# Mutating a minibinder against a DUF1935 domain-containing protein

The target, a DUF1935 domain-containing protein from Strigomonadinae: MTIDEKKRKKGKKGKEEKNAAGEELQVASPPGFLYRLVNHSQGRWYFYNDTKDYVMVVTGYFGPKSLMTCLPPAKMWREMPSGLVLMELVVEPLKTVPMLEGEPKDGFDLRFNAVPVKEAGHLV

The starting design, a 90-residue minibinder: MTPEETKERVRERLGDDPRFNLDTLEVVLELEVDGDPLAPELETEDGDIEVTVFFFPPDIGSIDFRRYYLDDDDDDDDGRVATSVSATRV

Computed backbone of the complex, before any changes:
């Protein structure tokens, strides 16, 4: 049983422009989803990009003493002088991609960027 | 999308993937921004598979997801976990 604090950092939300014509413009571009899947018996993280229109770029920040290993195609490097471990994974539309093996016992920061395929160019 | 609709979508999209047995998947937490669900968390009954689903509406360009263990001396099961989710508009 896992109990998470519900504390959330708010994004700045301006008043959204409403469609005065009452059209269903929201239907033209369905919401995008990214799934983080953790398989605890394997000790692995996976990401599934549940969009047709976006490339998802996943960036991970882990403490300098982390012993995790990235899995292909993820890339990993150490930022100096801090010693932080950084990982980057690019997830193409509709793909499930492994990121890492291990457990970040000190916690972690993840950043997900949704990049439209029409504007992404080649992120290879 | 409701949490139950999200669960059904996860099963639909990933049910054929042998790396994940999602038969007992249930919603265990909802993370919200300004009252809007942003990242429901789901877990199988045995706790083997954990899923977080991050919602990107058209005007959201990035999401930050942080998880910290509140007792850094020993952060096994007894420690509490602090989770935060924030979104940045395009």
């Amino acid at each position: 049983m896992t109990i998470d604090e519900k504390k959330r950092k708010k994004g700045k939300k301006g008043k959204e422009e409403k469609n005065a014509a009452g059209e269903e413009l929201q239907v033209a571009s369905p919401p995008g989803f990214l799934y983080r899947l953790v398989n605890h018996s394997q000790g692995r993280w996976y990401f599934y990009n549940d969009t047709k229109d976006y490339v998802m770029v996943v960036t991970g920040y882990f403490g300098p003493k982390s012993l995790m290993t990235c899995l292909p195609p993820a890339k990993m490097w150490r930022e100096m002088p801090s010693g932080l471990v950084l990982m980057e994974l690019v997830v193409e539309p509709l793909k499930t991609v492994p990121m890492l093996e291990g457990e970040p016992k000190d916690g972690f920061d993840l950043r997900f960027n949704a990049v439209p395929v029409k504007e992404a160019g080649h992120l290879v | 999308m409701t949490p139950e609709e999200t669960k059904e979508r996860v099963r639909e999209r990933l049910g054929d993937d042998p790396r994940f047995n999602l038969d007992t998947l249930e919603v265990v937490l909802e993370l919200e921004v300004d009252g809007d669900p942003l990242a429901p968390e789901l877990e199988t009954e045995d706790g083997d598979i954990e899923v977080t689903v991050f919602f990107f509406p058209p005007d959201i360009g990035s999401i930050d997801f942080r998880r910290y263990y509140l007792d850094d001396d020993d952060d096994d099961d007894d420690g509490r976990v602090a989770t935060s989710v924030s979104a940045t508009r395009v």

The site has two strand edges. Binder strand 3 pairs through backbone hydrogen bonds with the target segment from Gly32 to His40, and strand 4 pairs with target Phe108 to Ala114. Binder helix 1 and the following loop cover target Phe33, Tyr35, Leu37, Tyr46 and Tyr48.

All structures and binding changes here come from computational prediction, not measurement. Each trial mutates the working design, the best so far.

## Trial 1: T6I and A82R

Neither Thr6 in binder helix 1 nor Ala82 in strand 5 steadily touches the target. The pair is predicted to make the binder bind much worse. Ile6 reaches target Phe33, but the pose shifts, and binder Arg13 and Leu14 lose target Tyr48. The new contact may come at the expense of the helix's fit.

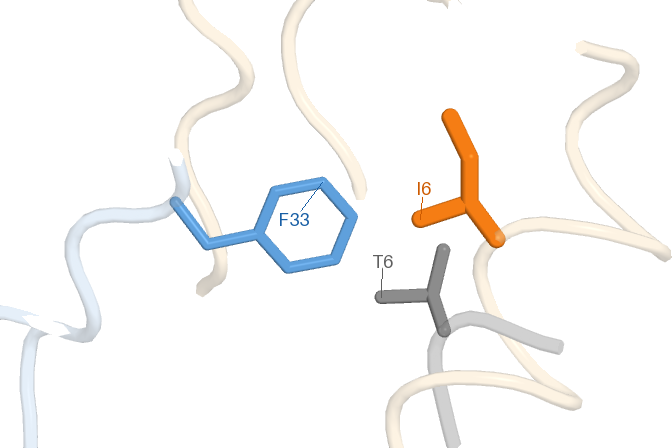
T6I beside target Phe33, with the old side chain gray, the new one orange and target residues blue. Here and below, any dashes link polar atoms that lie close in one sampled model; the discussion ignores those that don't recur across predictions.

## Trial 2: L14T and R19L

Binder Leu14 in helix 1 packs against target Tyr35, Leu37 and Tyr48, while loop residue Arg19 touches target Tyr46 and hydrogen-bonds to Asn39. Introduced together, the mutations severely impair predicted binding. Neither replacement holds a contact, and the pose moves. Threonine is probably too small and polar for this patch, though losing Arg19 may matter too.

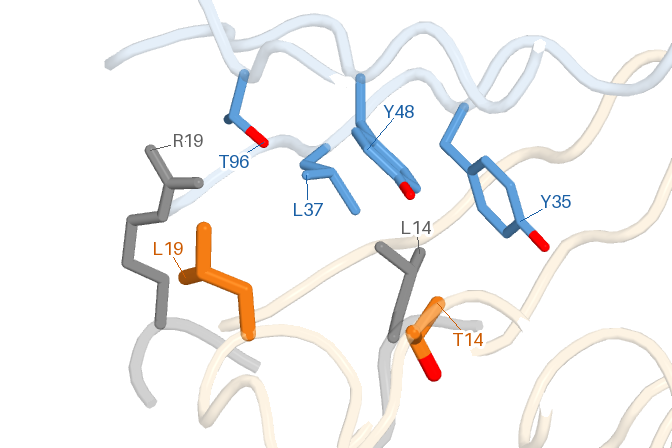
R19L and L14T with target Tyr35, Leu37, Tyr48 and Thr96, the old binder overlaid on the new pose.

## Trial 3: E41A and E50R

Binder Glu41 in strand 2 has no stable contact. Glu50 in strand 3 forms a salt bridge with target Arg36 and hydrogen-bonds to His40 and the Val38 backbone. For this pair, predicted binding is far lower. Arg50 keeps the backbone pairing, loses the His40 bond and brings positive charge beside Arg36, a likely source of repulsion.

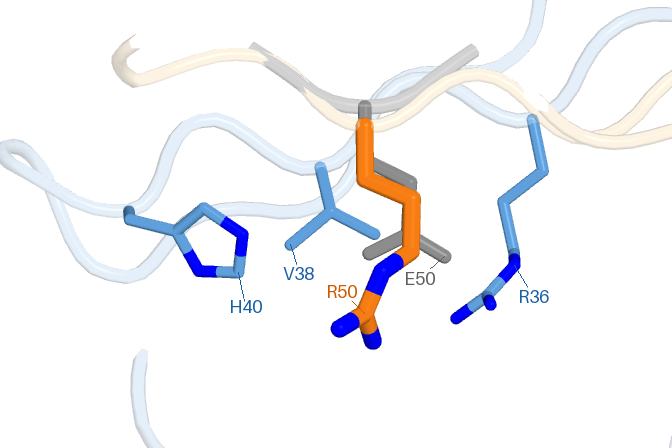
E50R with target Arg36, Val38 and His40.

## Trial 4: E43S and F54W

Binder Glu43 in strand 2 makes no lasting contact, while Phe54 in strand 3 pairs with target Leu34 and rests against Phe112. The change seems to hurt predicted binding. Trp54 keeps those contacts and reaches target Arg36, which binder Phe65 loses. The larger ring may crowd its neighbor.

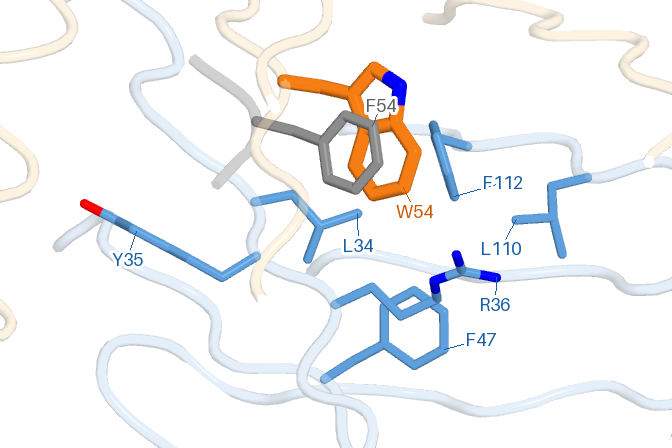
F54W among target Leu34, Tyr35, Arg36, Phe47, Leu110 and Phe112.

## Trial 5: E50D and V81A

Binder Glu50 bridges to target Arg36, and Val81 in strand 5 is off the interface. Swap in both mutations and the binder is expected to bind much like the working design, so neither is kept. Asp50 loses the salt bridge but retains the bonds to target Val38 and His40. The bridge looks dispensable, suggesting that arginine's charge or bulk mattered more in trial 3.

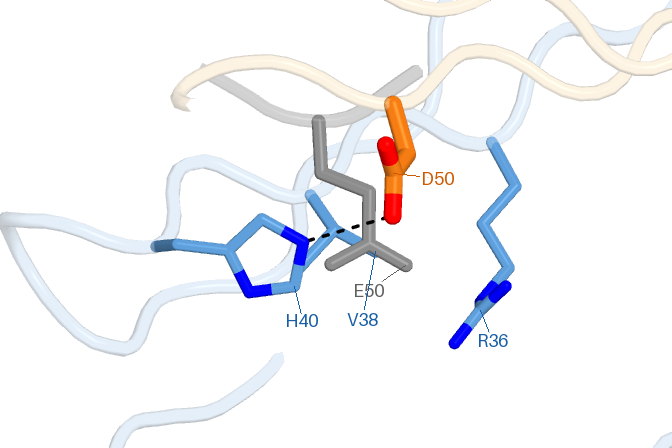
E50D with target Arg36, Val38 and His40.

## Trial 6: E32S and R67Y

Binder Glu32 in strand 1 has no steady contact. Arg67 in strand 4 pairs with and packs against target Phe108, near the like-charged Arg36. Built from the working design, this variant is the weaker predicted binder. Tyr67 removes the charge conflict and keeps Phe108, but the pose shifts and binder Phe65 loses Arg36 and Phe108. That lost packing may outweigh the relief.

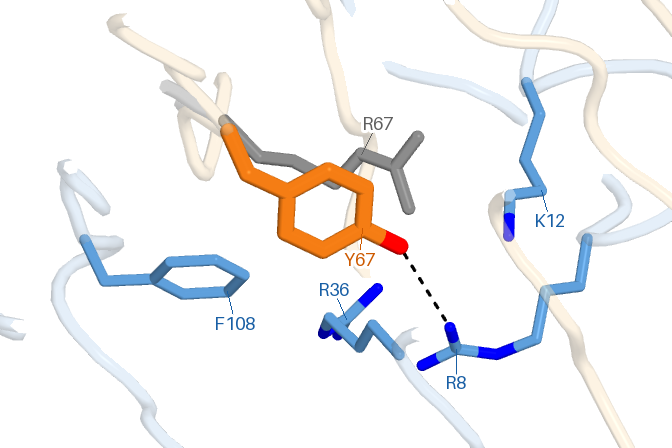
R67Y with target Arg8, Lys12, Arg36 and Phe108, the old binder overlaid on the new pose.

## Trial 7: E32D and I49Y

Alongside the noncontacting Glu32, this trial changes binder Ile49, which touches target Asn39 from strand 3. The mutations make modelled binding much worse. Tyr49 adds target Leu37 and Tyr46, while binder Leu14 loses Leu37 and Tyr48. The ring may be displacing helix 1.

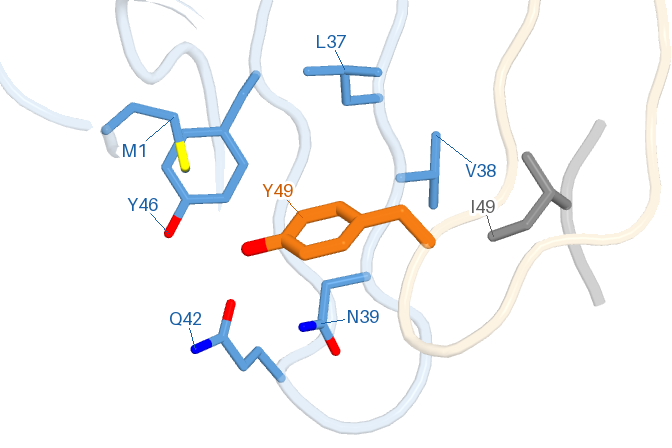
I49Y near target Leu37, Val38, Asn39 and Tyr46, the old binder overlaid on the new pose.

## Trial 8: F54W and S86R

Binder Phe54 sits against target Phe112, and Ser86 in strand 5 holds no contact. Together the mutations sharply impair computed binding. Trp54 again reaches target Arg36, and binder Phe65 now loses both Arg36 and Phe112. The repeat supports crowding, although tryptophan is never tested alone.

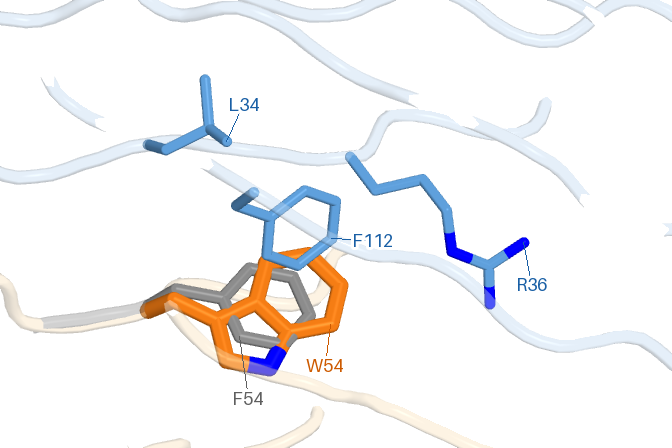
F54W with target Leu34, Arg36 and Phe112.

## Trial 9: D17N and F55Q

Binder loop residue Asp17 grazes target Thr96, and Phe55 in strand 3 packs against target Phe33. Predicted binding for this variant is much lower. Asn17 has no steady contact, Gln55 still meets Phe33, and binder Leu14 slips off target Leu37. A polar amide probably partners Phe33 less well than an aromatic ring.

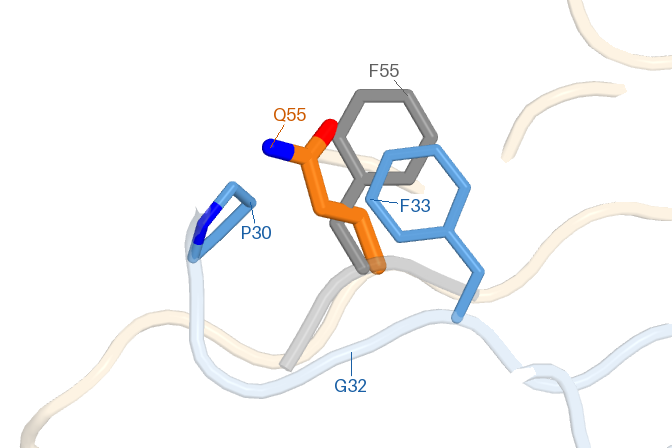
F55Q with target Pro30, Gly32 and Phe33.

## Trial 10: E32K and G47S

Binder Glu32 is off the interface, and loop residue Gly47 only brushes target His40. The change seems to hurt badly in the prediction. The mutated positions' contacts are unchanged, yet the pose shifts and helix 1 loses contacts with target Phe33, Tyr35 and Asp50. Local contacts do not explain this.

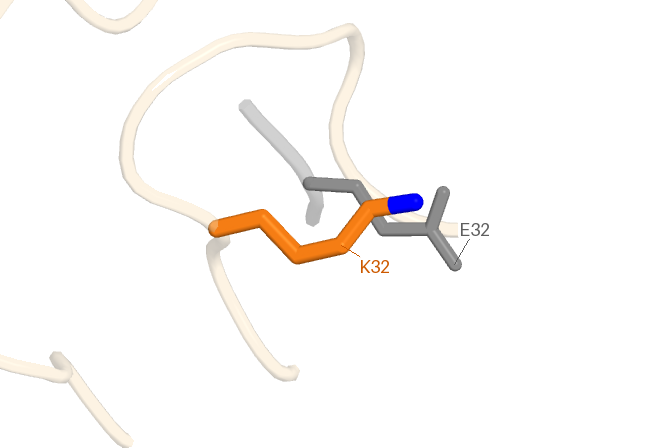
E32K, with the old binder overlaid on the new pose and no target residue close enough to draw.

## Trial 11: L14E and G61P

Binder Leu14 covers target Tyr35, Leu37 and Tyr48, and Gly61 in strand 4 pairs with target Ala114. With both swapped, the binder ends up far weaker in prediction. The model finds no reliable pose, so new contacts cannot be read. Either mutation could be responsible: glutamate puts charge on a hydrophobic patch, and proline lacks the backbone NH used in strand pairing.

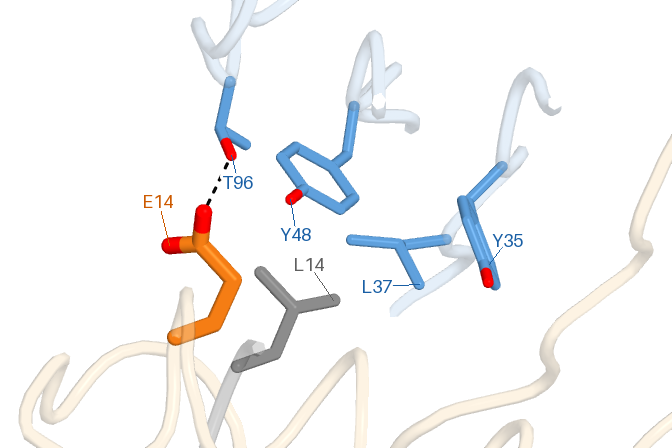
L14E with target Tyr35, Leu37, Tyr48 and Thr96.

## Trial 12: K7V and L29R

Binder Lys7 in helix 1 and Leu29 in strand 1 have no persistent target contact. Against the working design, this variant is the stronger predicted binder, and both mutations carry forward. The pose shifts, but neither new residue steadily touches the target, so contacts leave the gain unexplained.

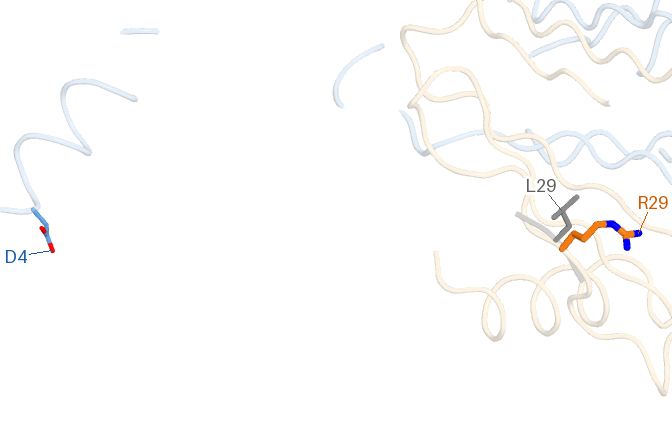
L29R with target Asp4.

## Trial 13: E30V and A82R

Binder Glu30 in strand 1 and Ala82 in strand 5 also lie off the interface. The pair makes the binder bind better in the model, and both join the working design. Neither gains a contact. Valine favors strands and might steady the fold. A82R also appeared in trial 1, which casts suspicion on T6I there, although the backgrounds differ.

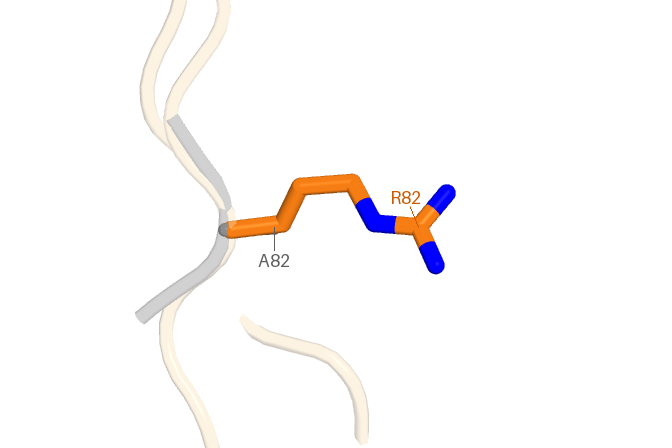
A82R, with no target residue close enough to draw.

## Trial 14: F20L and F56Y

Binder loop residue Phe20 packs against target Leu37, Tyr46 and Thr96. Phe56 in strand 3 pairs with target Gly32 and contacts Leu34, Met56, Phe112 and Ala114. These mutations impair predicted binding. Leu20 merely skims Leu37, while Tyr56 loses Leu34 but hydrogen-bonds to the Phe112 and Ala114 backbones. The new bonds apparently cannot repay the lost packing.

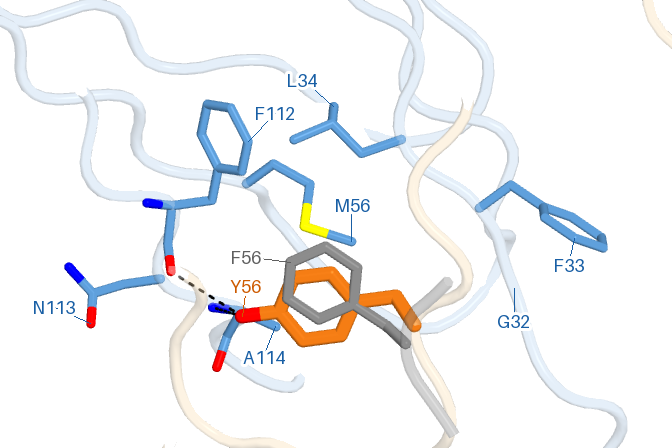
F56Y among target Gly32, Phe33, Leu34, Met56, Phe112, Asn113 and Ala114.

## Trial 15: R13Q and F56A

Binder Arg13 in helix 1 lies against target Tyr48 and forms a salt bridge with Asp50, while Phe56 fills the pocket by target Met56. For this pair, expected binding is far lower. Gln13 hydrogen-bonds to Tyr48 but loses Asp50. Ala56 touches only target Phe33, and strand 3's pairing rearranges. The emptied pocket and broken bridge may both contribute.

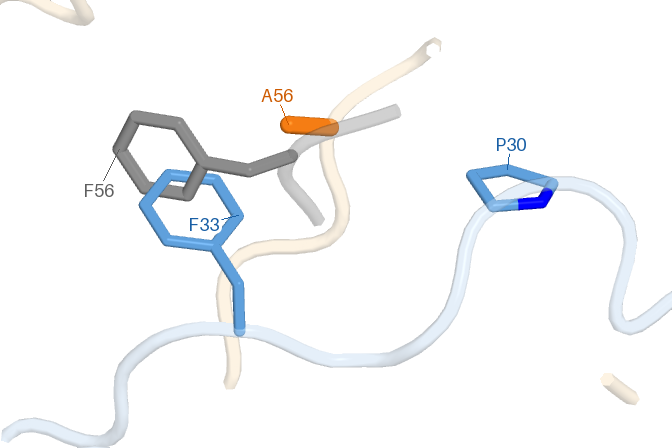
F56A with target Pro30 and Phe33, the old binder overlaid on the new pose.

## Trial 16: V10A and R66Y

Binder Val10 in helix 1 packs against target Tyr35. Arg66 in strand 4 forms a salt bridge with target Asp109, close to the like-charged Arg111. The change seems to hurt modelled binding. Ala10 hardly reaches Tyr35, which binder Leu14 also loses, and Tyr66 touches Asp109 without the bridge. A looser helix or the lost charge pair could explain the decline.

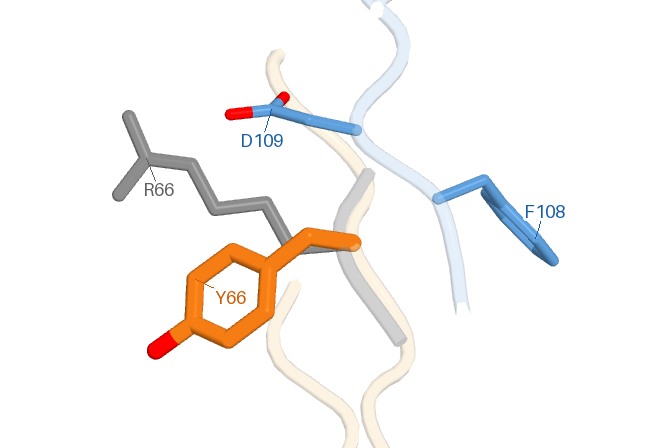
R66Y with target Phe108 and Asp109.

## The final design

The best design comes from trial 13 and carries K7V, L29R, E30V and A82R: MTPEETVERVRERLGDDPRFNLDTLEVVRVLEVDGDPLAPELETEDGDIEVTVFFFPPDIGSIDFRRYYLDDDDDDDDGRVRTSVSATRV

It is predicted to bind better than the start, through a confidently modelled, nearly unchanged interface.

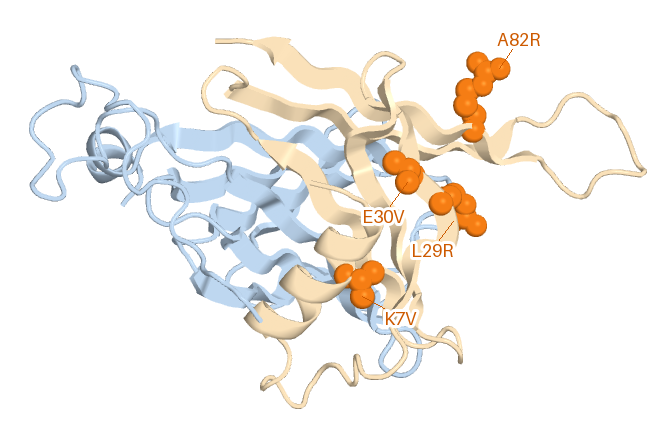
The final complex, with the target pale blue, the binder pale orange and the changed side chains as orange spheres.

## What this target wants

The predictions favor a binder that pairs with both strand edges and covers the hydrophobic surfaces beside them. Binder Val10, Leu14 and Phe20 supply nonpolar bulk over target Tyr35, Leu37 and Tyr46, and Phe55 meets target Phe33. Binder Phe54, Phe56 and Phe65 gather around target Phe112. Arginines at binder positions 13 and 66 complement target Asp50 and Asp109, while position 50 accepts either acid.

Since every trial pairs two mutations, individual assignments remain inferences. The predictions disfavor positive charge at binder position 50, larger rings at 49 and 54, smaller or polar replacements on the hydrophobic patches, and proline in a paired strand. Added contacts often accompany losses elsewhere, and the predicted gains come from leaving the contact residues intact and changing positions outside the interface.